# Designing a nanobody against a clostridial MobA/VirD2-like protein

The target is a MobA/VirD2-like nuclease domain-containing protein from Clostridia.

Target sequence: MATTRIIPMHRNQGRTVLQSLSARTDYVMNPNKTEEGQLIRCYECEAATVDVEFLLAKQQYKAITGREVKEKGDVIAYQLRQSFYPGEITPEQANQLGYELAMKFTEGKHQFVVATHVDKAHVHNHIVFNSTTLDCTQVQ

Starting nanobody, numbered sequentially rather than by an antibody scheme: EVQLVESGGGLVQAGGSLRLFCAASGFNVGSYAFAWLRQAPGKRREWVALINSDGTAAYADSVKDRFTISRDNAKNTVSLQMNSLKPEDTAIYFCARFVGLQLDLWGQGTQVTVSS

Structure prediction before any mutation:
């Protein structure tokens, strides 16, 4: 049975919003843990540039609403972590379920990336989704 | 056919300046957001600057206050003014267009080499 946990992400102390996003996306998309990137799926973004694409949405949010995402205290992205019992699921099946979870959770309204890690006995998904909506009108 | 073509790269001494140009054909630059990215040998591609369709700009910390991204609708170009260049700025520089929130059209890149 899979377990699922949501973790809000804020700007790291001493870093910009982009630096914080890049650090997280680099961590979850590590090729050593994702079969050289074969276990990465994206929605409304590209894996190689997901950090910049998330930032653009926030810049458009500011342009449309006149509001800024506060550098301190505001959530810039969310991570969902989904863990499976050893032998419960193949990495490819886990990646598909992670994508479906991300789609259900975001209701298709947020950019996200799903990365499946297979470097340990438990297969697990890291899902990172933008706190800003695709239409750039809301922040969760 | 839509294209982005970068130019203006070259060899420059540390502390010097270069201006990169990104010429668009087949579409108007005023309707899109753009980014400059760079990739040094052996390193991952990194973002440098972003200009939104309304003209607002954002920069990576490593280039803030030294680089300026701008758009010229009359010439149909996006440019990157790079001042106070450092050896760490050595890279291939790419211009890219956003469609929606995704980078979808890329140039071939222009080499910038900063000697110490």
């Amino acid at each position: 049975m899979a377990t699922t946990r949501i973790i809000p992400m804020h700007r790291n102390q001493g870093r910009t919003v982009l630096q914080s996003l890049s650090a997280r996306t680099d961590y979850v998309m590590n090729p050593n843990k994702t079969e050289e990137g074969q276990l990465i799926r994206c929605y409304e973004c590209e894996a190689a540039t997901v950090d910049v694409e998330f930032l653009l949405a926030k810049q458009q949010y500011k342009a449309i609403t006149g509001r800024e995402v506060k550098e301190k205290g505001d959530v810039i992205a969310y991570q969902l972590r989904q863990s499976f019992y050893p032998g419960e699921i193949t990495p490819e099946q886990a990646n598909q379920l992670g994508y479906e979870l991300a789609m259900k959770f975001t209701e298709g309204k947020h950019q996200f990336v799903v990365a499946t890690h297979v470097d340990k006995a438990h297969v697990h998904n890291h899902i990172v989704f933008n706190s800003t909506t695709l239409d750039c009108t809301q922040v969760q | 056919e839509v294209q982005l073509v970068e130019s203006g790269g070259g060899l420059v001494q540390a502390g010097g300046s270069l201006r990169l140009f990104c010429a668009a054909s087949g579409f108007n630059v005023g309707s899109y957001a753009f980014a400059w990215l760079r990739q040094a040998p052996g390193k991952r591609r990194e973002w440098v600057a972003l200009i939104n369709s309304d003209g607002t700009a954002a920069y990576a910390d490593s280039v803030k206050d030294r680089f300026t991204i701008s758009r010229d609708n009359a010439k149909n170009t996006v440019s990157l003014q790079m001042n106070s260049l450092k050896p760490e700025d050595t890279a291939i520089y790419f211009c890219a267009r956003f469609v929606g929130l995704q980078l979808d059209l890329w140039g071939q890149g222009t080499q910038v080499t900063v000697s110490s």

Every structure and every statement about binding here comes from computation, not from experiment.

## The CDR3 loop

The first variant puts asparagine in place of the nanobody's Phe98 and arginine in place of Gln102. It scores below the starting design, which serves as the reference until a variant surpasses it. Asn98 still rests against target Leu56. Arg102 forms a salt bridge with target Glu46 but gives up glutamine's packing against Glu44, Cys45 and Glu53, and binder Leu103 loses its backbone hydrogen bond to target Glu53. The new charge pair apparently cannot repay these losses.

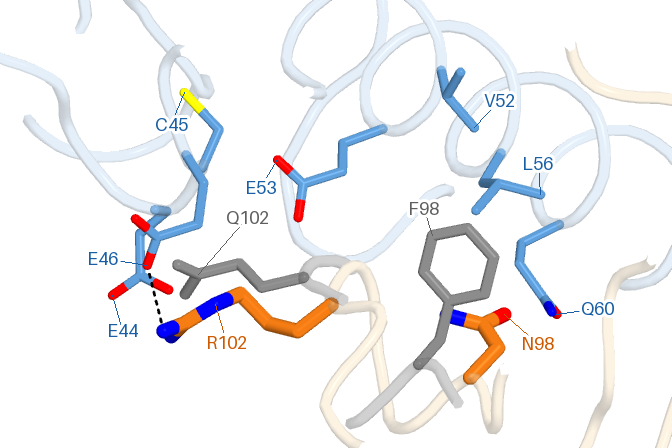
Asparagine in place of Phe98 and arginine in place of Gln102, with old side chains gray, new ones orange and target residues, including Glu46, Glu53 and Leu56, blue. These views use one predicted model apiece and draw its polar contacts as dashes; the text counts only contacts that most of the models share.

With lysine in place of Gln102 and asparagine in place of Leu103, the modelled interaction gets weaker. Lys102 also pairs with target Glu46 at the expense of glutamine's contacts, while Asn103 keeps those of leucine. The nanobody shifts, gaining some packing but separating its Trp47 from target Leu55 and its Leu101 from target Gln111 and Leu134.

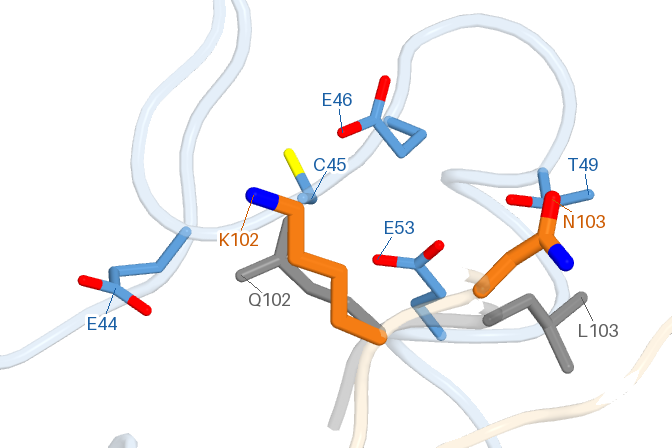
Lysine in place of Gln102 and asparagine in place of Leu103, with target Glu46, Thr49 and Glu53.

Threonine in place of Leu101 makes the modelled interface deteriorate sharply. The leucine lies against target Leu56, Ala57, Gln111, Leu134 and Cys136, a largely nonpolar patch. The variant has no reliable predicted placement, but a short side chain that branches near the backbone may fit this patch poorly.

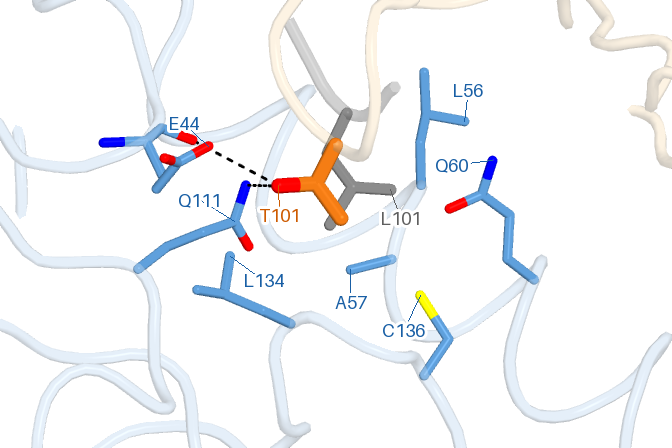
Threonine in place of Leu101, with target Leu56, Ala57, Gln111 and Leu134.

A variant with isoleucine in place of Phe98 and threonine in place of Gln102 scores far below the reference. The original residues touch target Leu56 and the acidic surface around Glu44 and Glu53, respectively. The new complex is too uncertain to show which contact suffers.

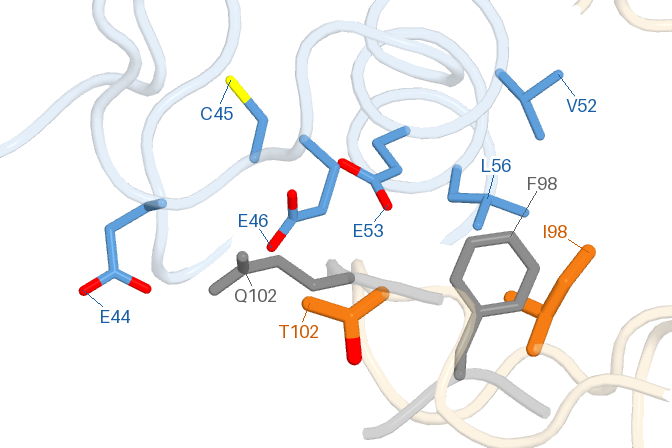
Isoleucine in place of Phe98 and threonine in place of Gln102, with target Glu44, Glu53 and Leu56.

When isoleucine in place of Phe98 is the only mutation, the modelled interaction gets much weaker, and the nanobody has no dependable position. Hydrophobicity alone thus seems insufficient beside target Leu56. Isoleucine branches at its beta carbon and may be unable to pack as phenylalanine does.

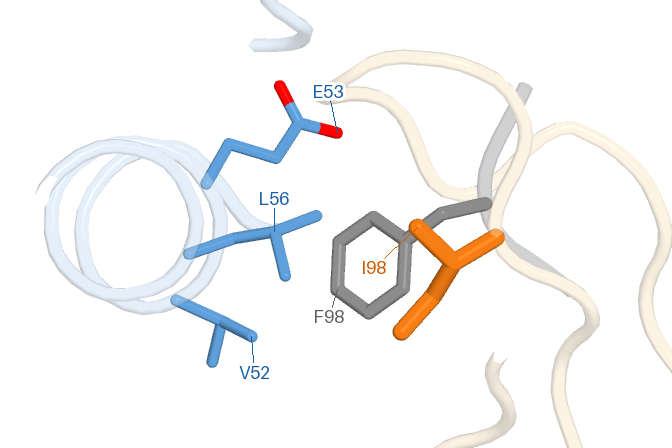
Isoleucine in place of Phe98, with target Val52, Glu53 and Leu56.

Isoleucine in place of Phe98, now with serine in place of Gln102, scores below the reference. Serine is probably too short to reproduce glutamine's packing, but the geometry is unresolved, so contacts cannot explain why the decline is milder than with isoleucine alone.

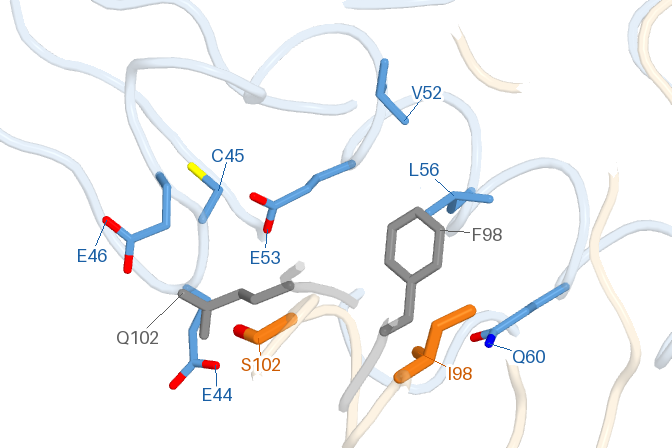
Isoleucine in place of Phe98 and serine in place of Gln102, with target Glu44, Glu53 and Leu56.

With histidine in place of Leu103, the modelled interface deteriorates greatly. Leucine touches target Thr49 and hydrogen-bonds through its backbone to Glu53. A rigid, polar ring may disturb that arrangement, although no trustworthy model of the variant shows how.

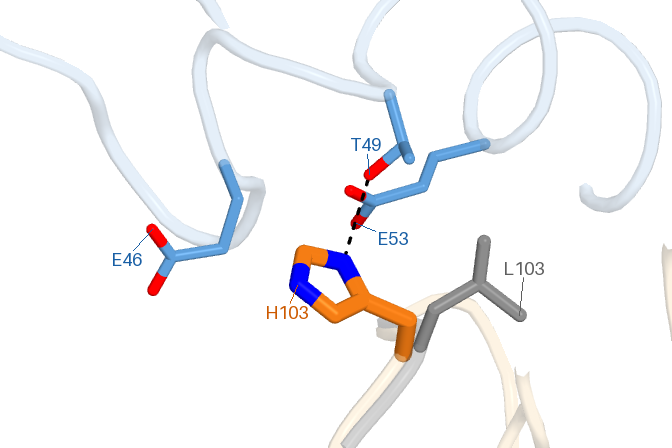
Histidine in place of Leu103, with target Glu46, Thr49 and Glu53.

## CDR3 and the neighboring loops

Tyrosine in place of Ala58 in CDR2, together with aspartate in place of Gln102, scores far below the reference. Ala58 only grazes target Gln59, whereas Gln102 lies against target Glu44 and Glu53. Crowding by tyrosine and repulsion of aspartate are both plausible, and the poorly defined complex cannot distinguish them.

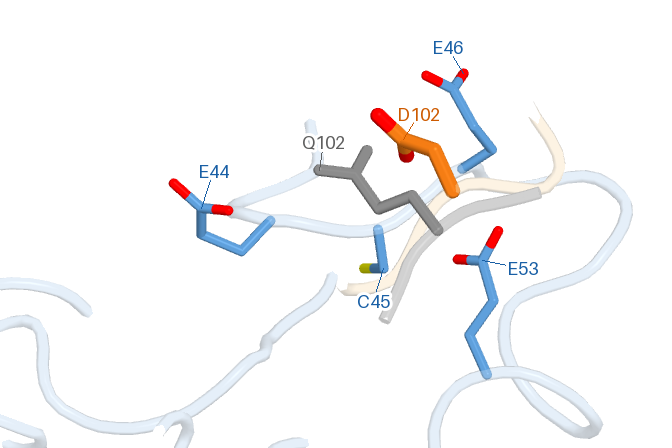
Aspartate in place of Gln102, overlaid on the reference pose, with target Glu44, Glu46 and Glu53.

The next variant carries tyrosine in place of Ala33 in CDR1 and methionine in place of Leu101, and its modelled interaction is much weaker. Ala33 has no consistent partner, while Leu101 covers the patch around target Leu56 and Leu134. No clear binding arrangement emerges, and either mutation could be responsible.

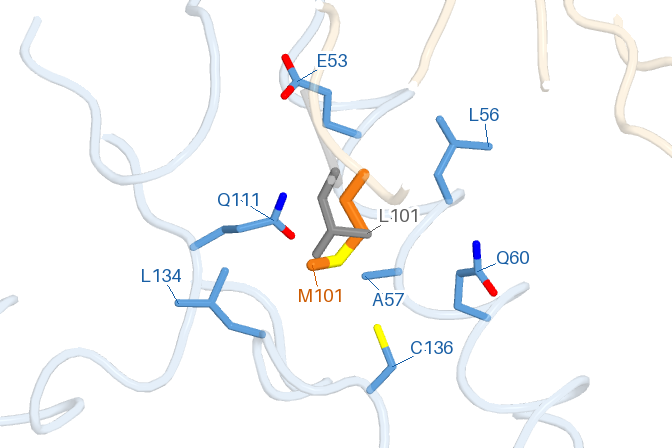
Methionine in place of Leu101, with target Leu56, Ala57, Leu134 and Cys136.

With arginine in place of Leu101, the modelled interface improves, and this variant becomes the reference. Arg101 gives up target Leu56 and Ala57 but still packs against Gln111, Leu134 and Cys136. It adds a hydrogen bond to target Gln60 and backbone hydrogen bonds with Glu44 and Gln111. Its long aliphatic stem probably preserves part of leucine's role while the residue engages the patch's polar rim.

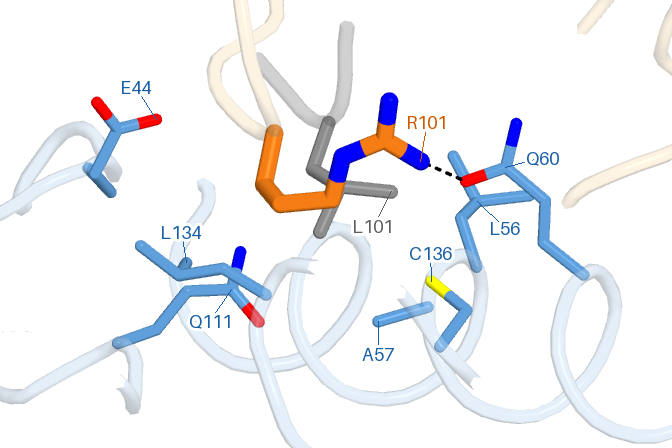
Arginine in place of Leu101, with target Glu44, Gln60, Gln111 and Leu134.

## Around target Gln60 and the acidic surface

On the Arg101 background, aspartate in place of Asn52 in CDR2 and isoleucine in place of Phe98 make the modelled interaction far weaker. In the reference, Asn52 hydrogen-bonds to target Gln60 and Phe98 meets target Leu56. The new contacts cannot be assigned reliably, though the earlier result for isoleucine alone suggests that it contributes.

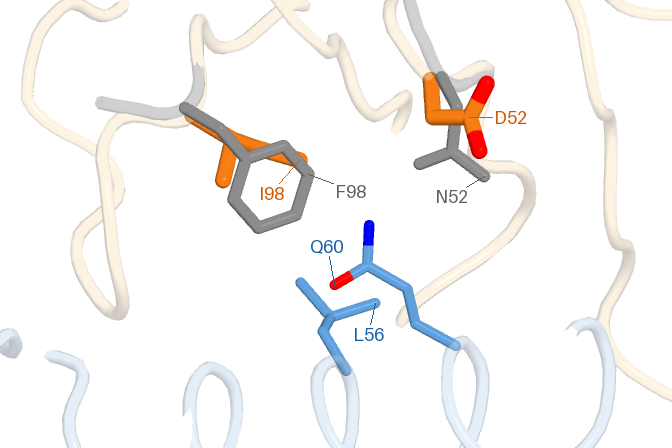
Aspartate in place of Asn52 and isoleucine in place of Phe98, overlaid on the reference pose, with target Leu56 and Gln60.

Methionine in place of Phe98, combined with serine in place of Arg101, scores above the reference, and both mutations are carried forward. Met98 keeps the contact with target Leu56 and also reaches Gln60. Ser101 lacks arginine's wider contacts but retains a hydrogen bond to target Gln60 and sits against Ala57. In CDR2, binder Leu50, Asn52 and Thr56 gain packing against target Gln59, Ile64 and Ala63, respectively. A flexible side chain and a small one may together let the nanobody settle along this helix, but neither can be credited alone.

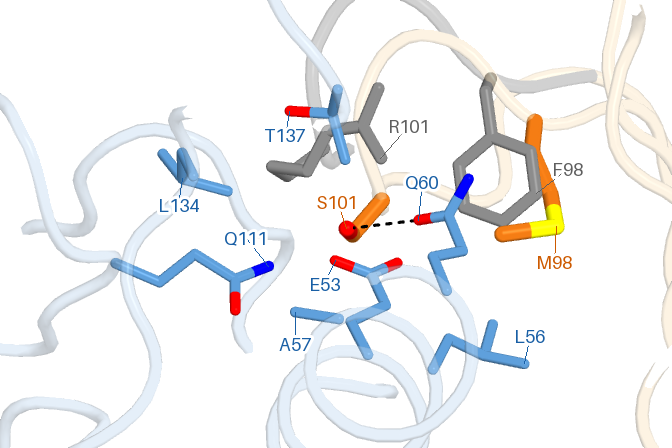
Methionine in place of Phe98 and serine in place of Arg101, with target Leu56, Ala57 and Gln60.

Isoleucine in place of Met98 scores below this new reference. It touches target Gln60 but no longer Leu56. Binder Ser101 gains hydrogen bonds to target Gln111 and Leu134, yet binder Arg44, Asn52 and Gln102 lose packing against target Ser22, Ile64 and Glu53, respectively. Beta branching again appears ill suited to position 98.

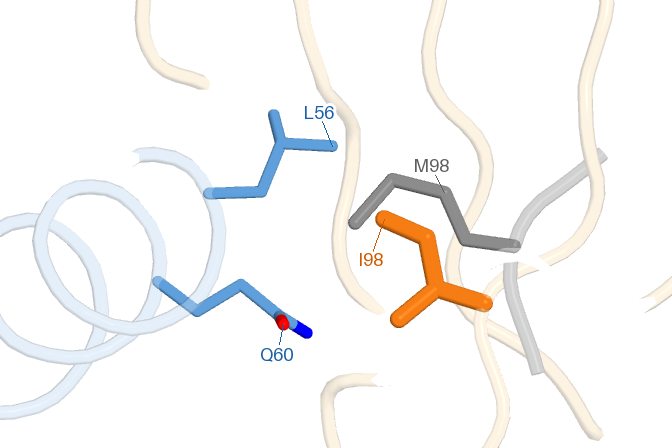
Isoleucine in place of Met98, with target Leu56 and Gln60.

With aspartate in place of Gly100, the modelled interface deteriorates. Glycine's backbone hydrogen bond to target Gln60 disappears, and the new carboxylate lies near target Glu44, where repulsion is likely. Binder Gln102 also loses its packing against target Glu53.

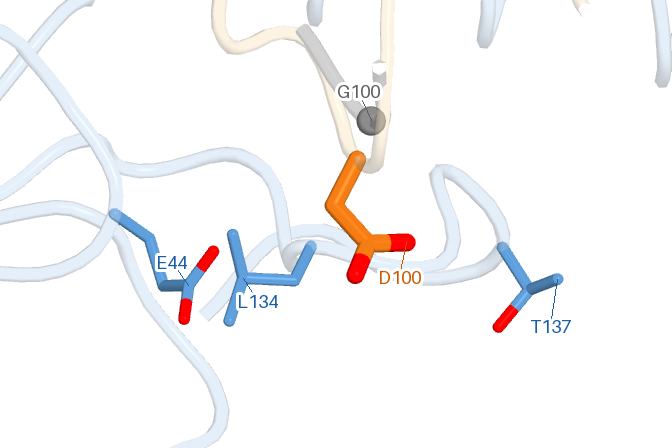
Aspartate in place of Gly100, with target Glu44, Leu134 and Thr137.

Tyrosine in place of both Ser101 and Gln102 makes the modelled interaction much weaker. In the reference, these residues hydrogen-bond to target Gln60 and Glu46, respectively. Two adjacent rings may be too bulky here, although the variant cannot be positioned with confidence.

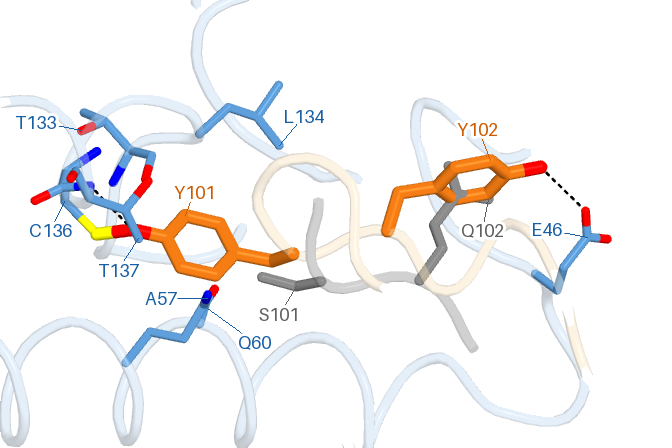
Tyrosines in place of Ser101 and Gln102, with target Glu46, Ala57, Gln60 and Leu134.

Histidine in place of Leu103, this time alongside Met98 and Ser101, scores far below the reference. Leucine here lies against target Glu53 and Leu56 and keeps its backbone hydrogen bond to Glu53. Histidine leaves the complex ill defined on both backgrounds, which suggests a poor local fit.

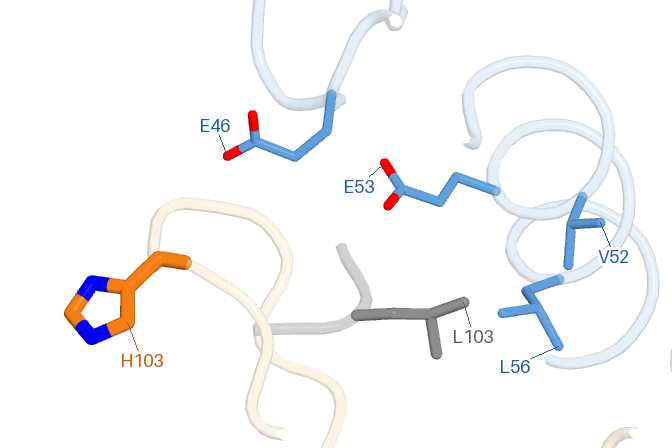
Histidine in place of Leu103, overlaid on the reference pose, with target Glu53 and Leu56.

With aspartate in place of Asn52 as the sole mutation, the modelled interaction gets weaker. Asparagine hydrogen-bonds to target Gln60 and packs against Ile64, whereas aspartate merely brushes Gln60. Binder Leu50 and Thr56 also lose packing along that helix, although Ser101 gains hydrogen bonds to target Glu53 and Gln111. The amide's hydrogen-bond donor, which aspartate lacks, probably helps to seat CDR2.

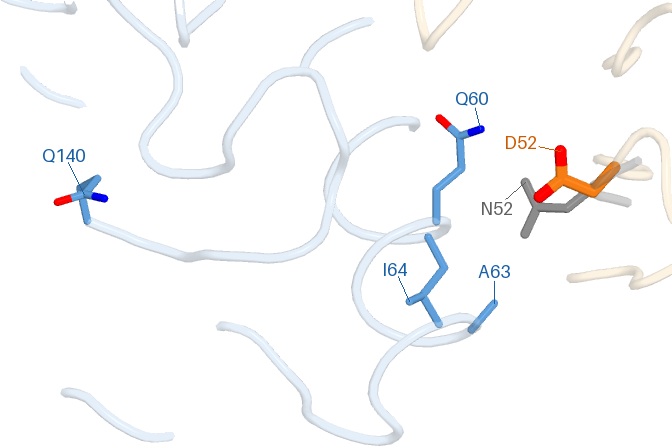
Aspartate in place of Asn52, with target Gln60, Ala63 and Ile64.

## The whole interface

The best design carries methionine in place of Phe98 and serine in place of Leu101. It scores far above the starting nanobody, and its interface is predicted with moderate confidence.

Final sequence: EVQLVESGGGLVQAGGSLRLFCAASGFNVGSYAFAWLRQAPGKRREWVALINSDGTAAYADSVKDRFTISRDNAKNTVSLQMNSLKPEDTAIYFCARMVGSQLDLWGQGTQVTVSS

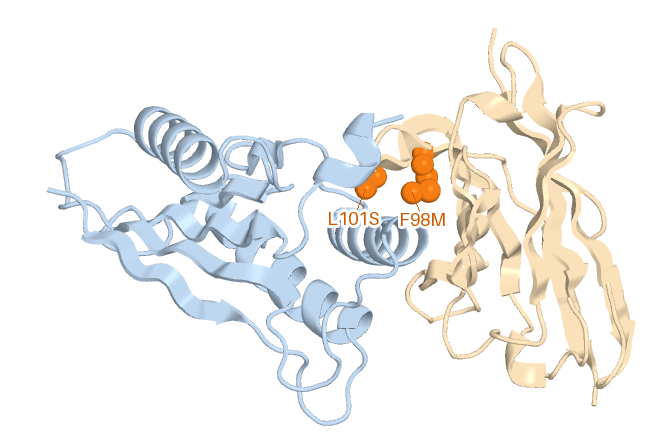
The final complex, with the target pale blue, the binder pale orange and the side chains of Met98 and Ser101 as orange spheres.

The predictions favor a binder that follows the target helix from Val52 to Ile64, covering its nonpolar side chains and offering hydrogen bonds to Gln60. In the binder's framework, Leu37 and Trp47 supply hydrophobic packing, and Arg44 forms salt bridges with target Asp26 and Asp51. In CDR2, Leu50 and Thr56 extend the packing, and position 52 does better with a neutral amide than with an acid.

In CDR3, the favored pattern is a hydrophobic side chain without beta branching at 98, glycine at 100, glutamine at 102 and leucine at 103. Position 101 does best with a residue that hydrogen-bonds to target Gln60, either arginine or serine paired with Met98, though threonine's result suggests that polarity alone is not enough. The predictions argue against isoleucine at 98, histidine at 103, aspartate at 52 or 100, and paired tyrosines at 101 and 102. They also give no support to trading the packing of Gln102 for a salt bridge, although that position is only ever changed alongside another.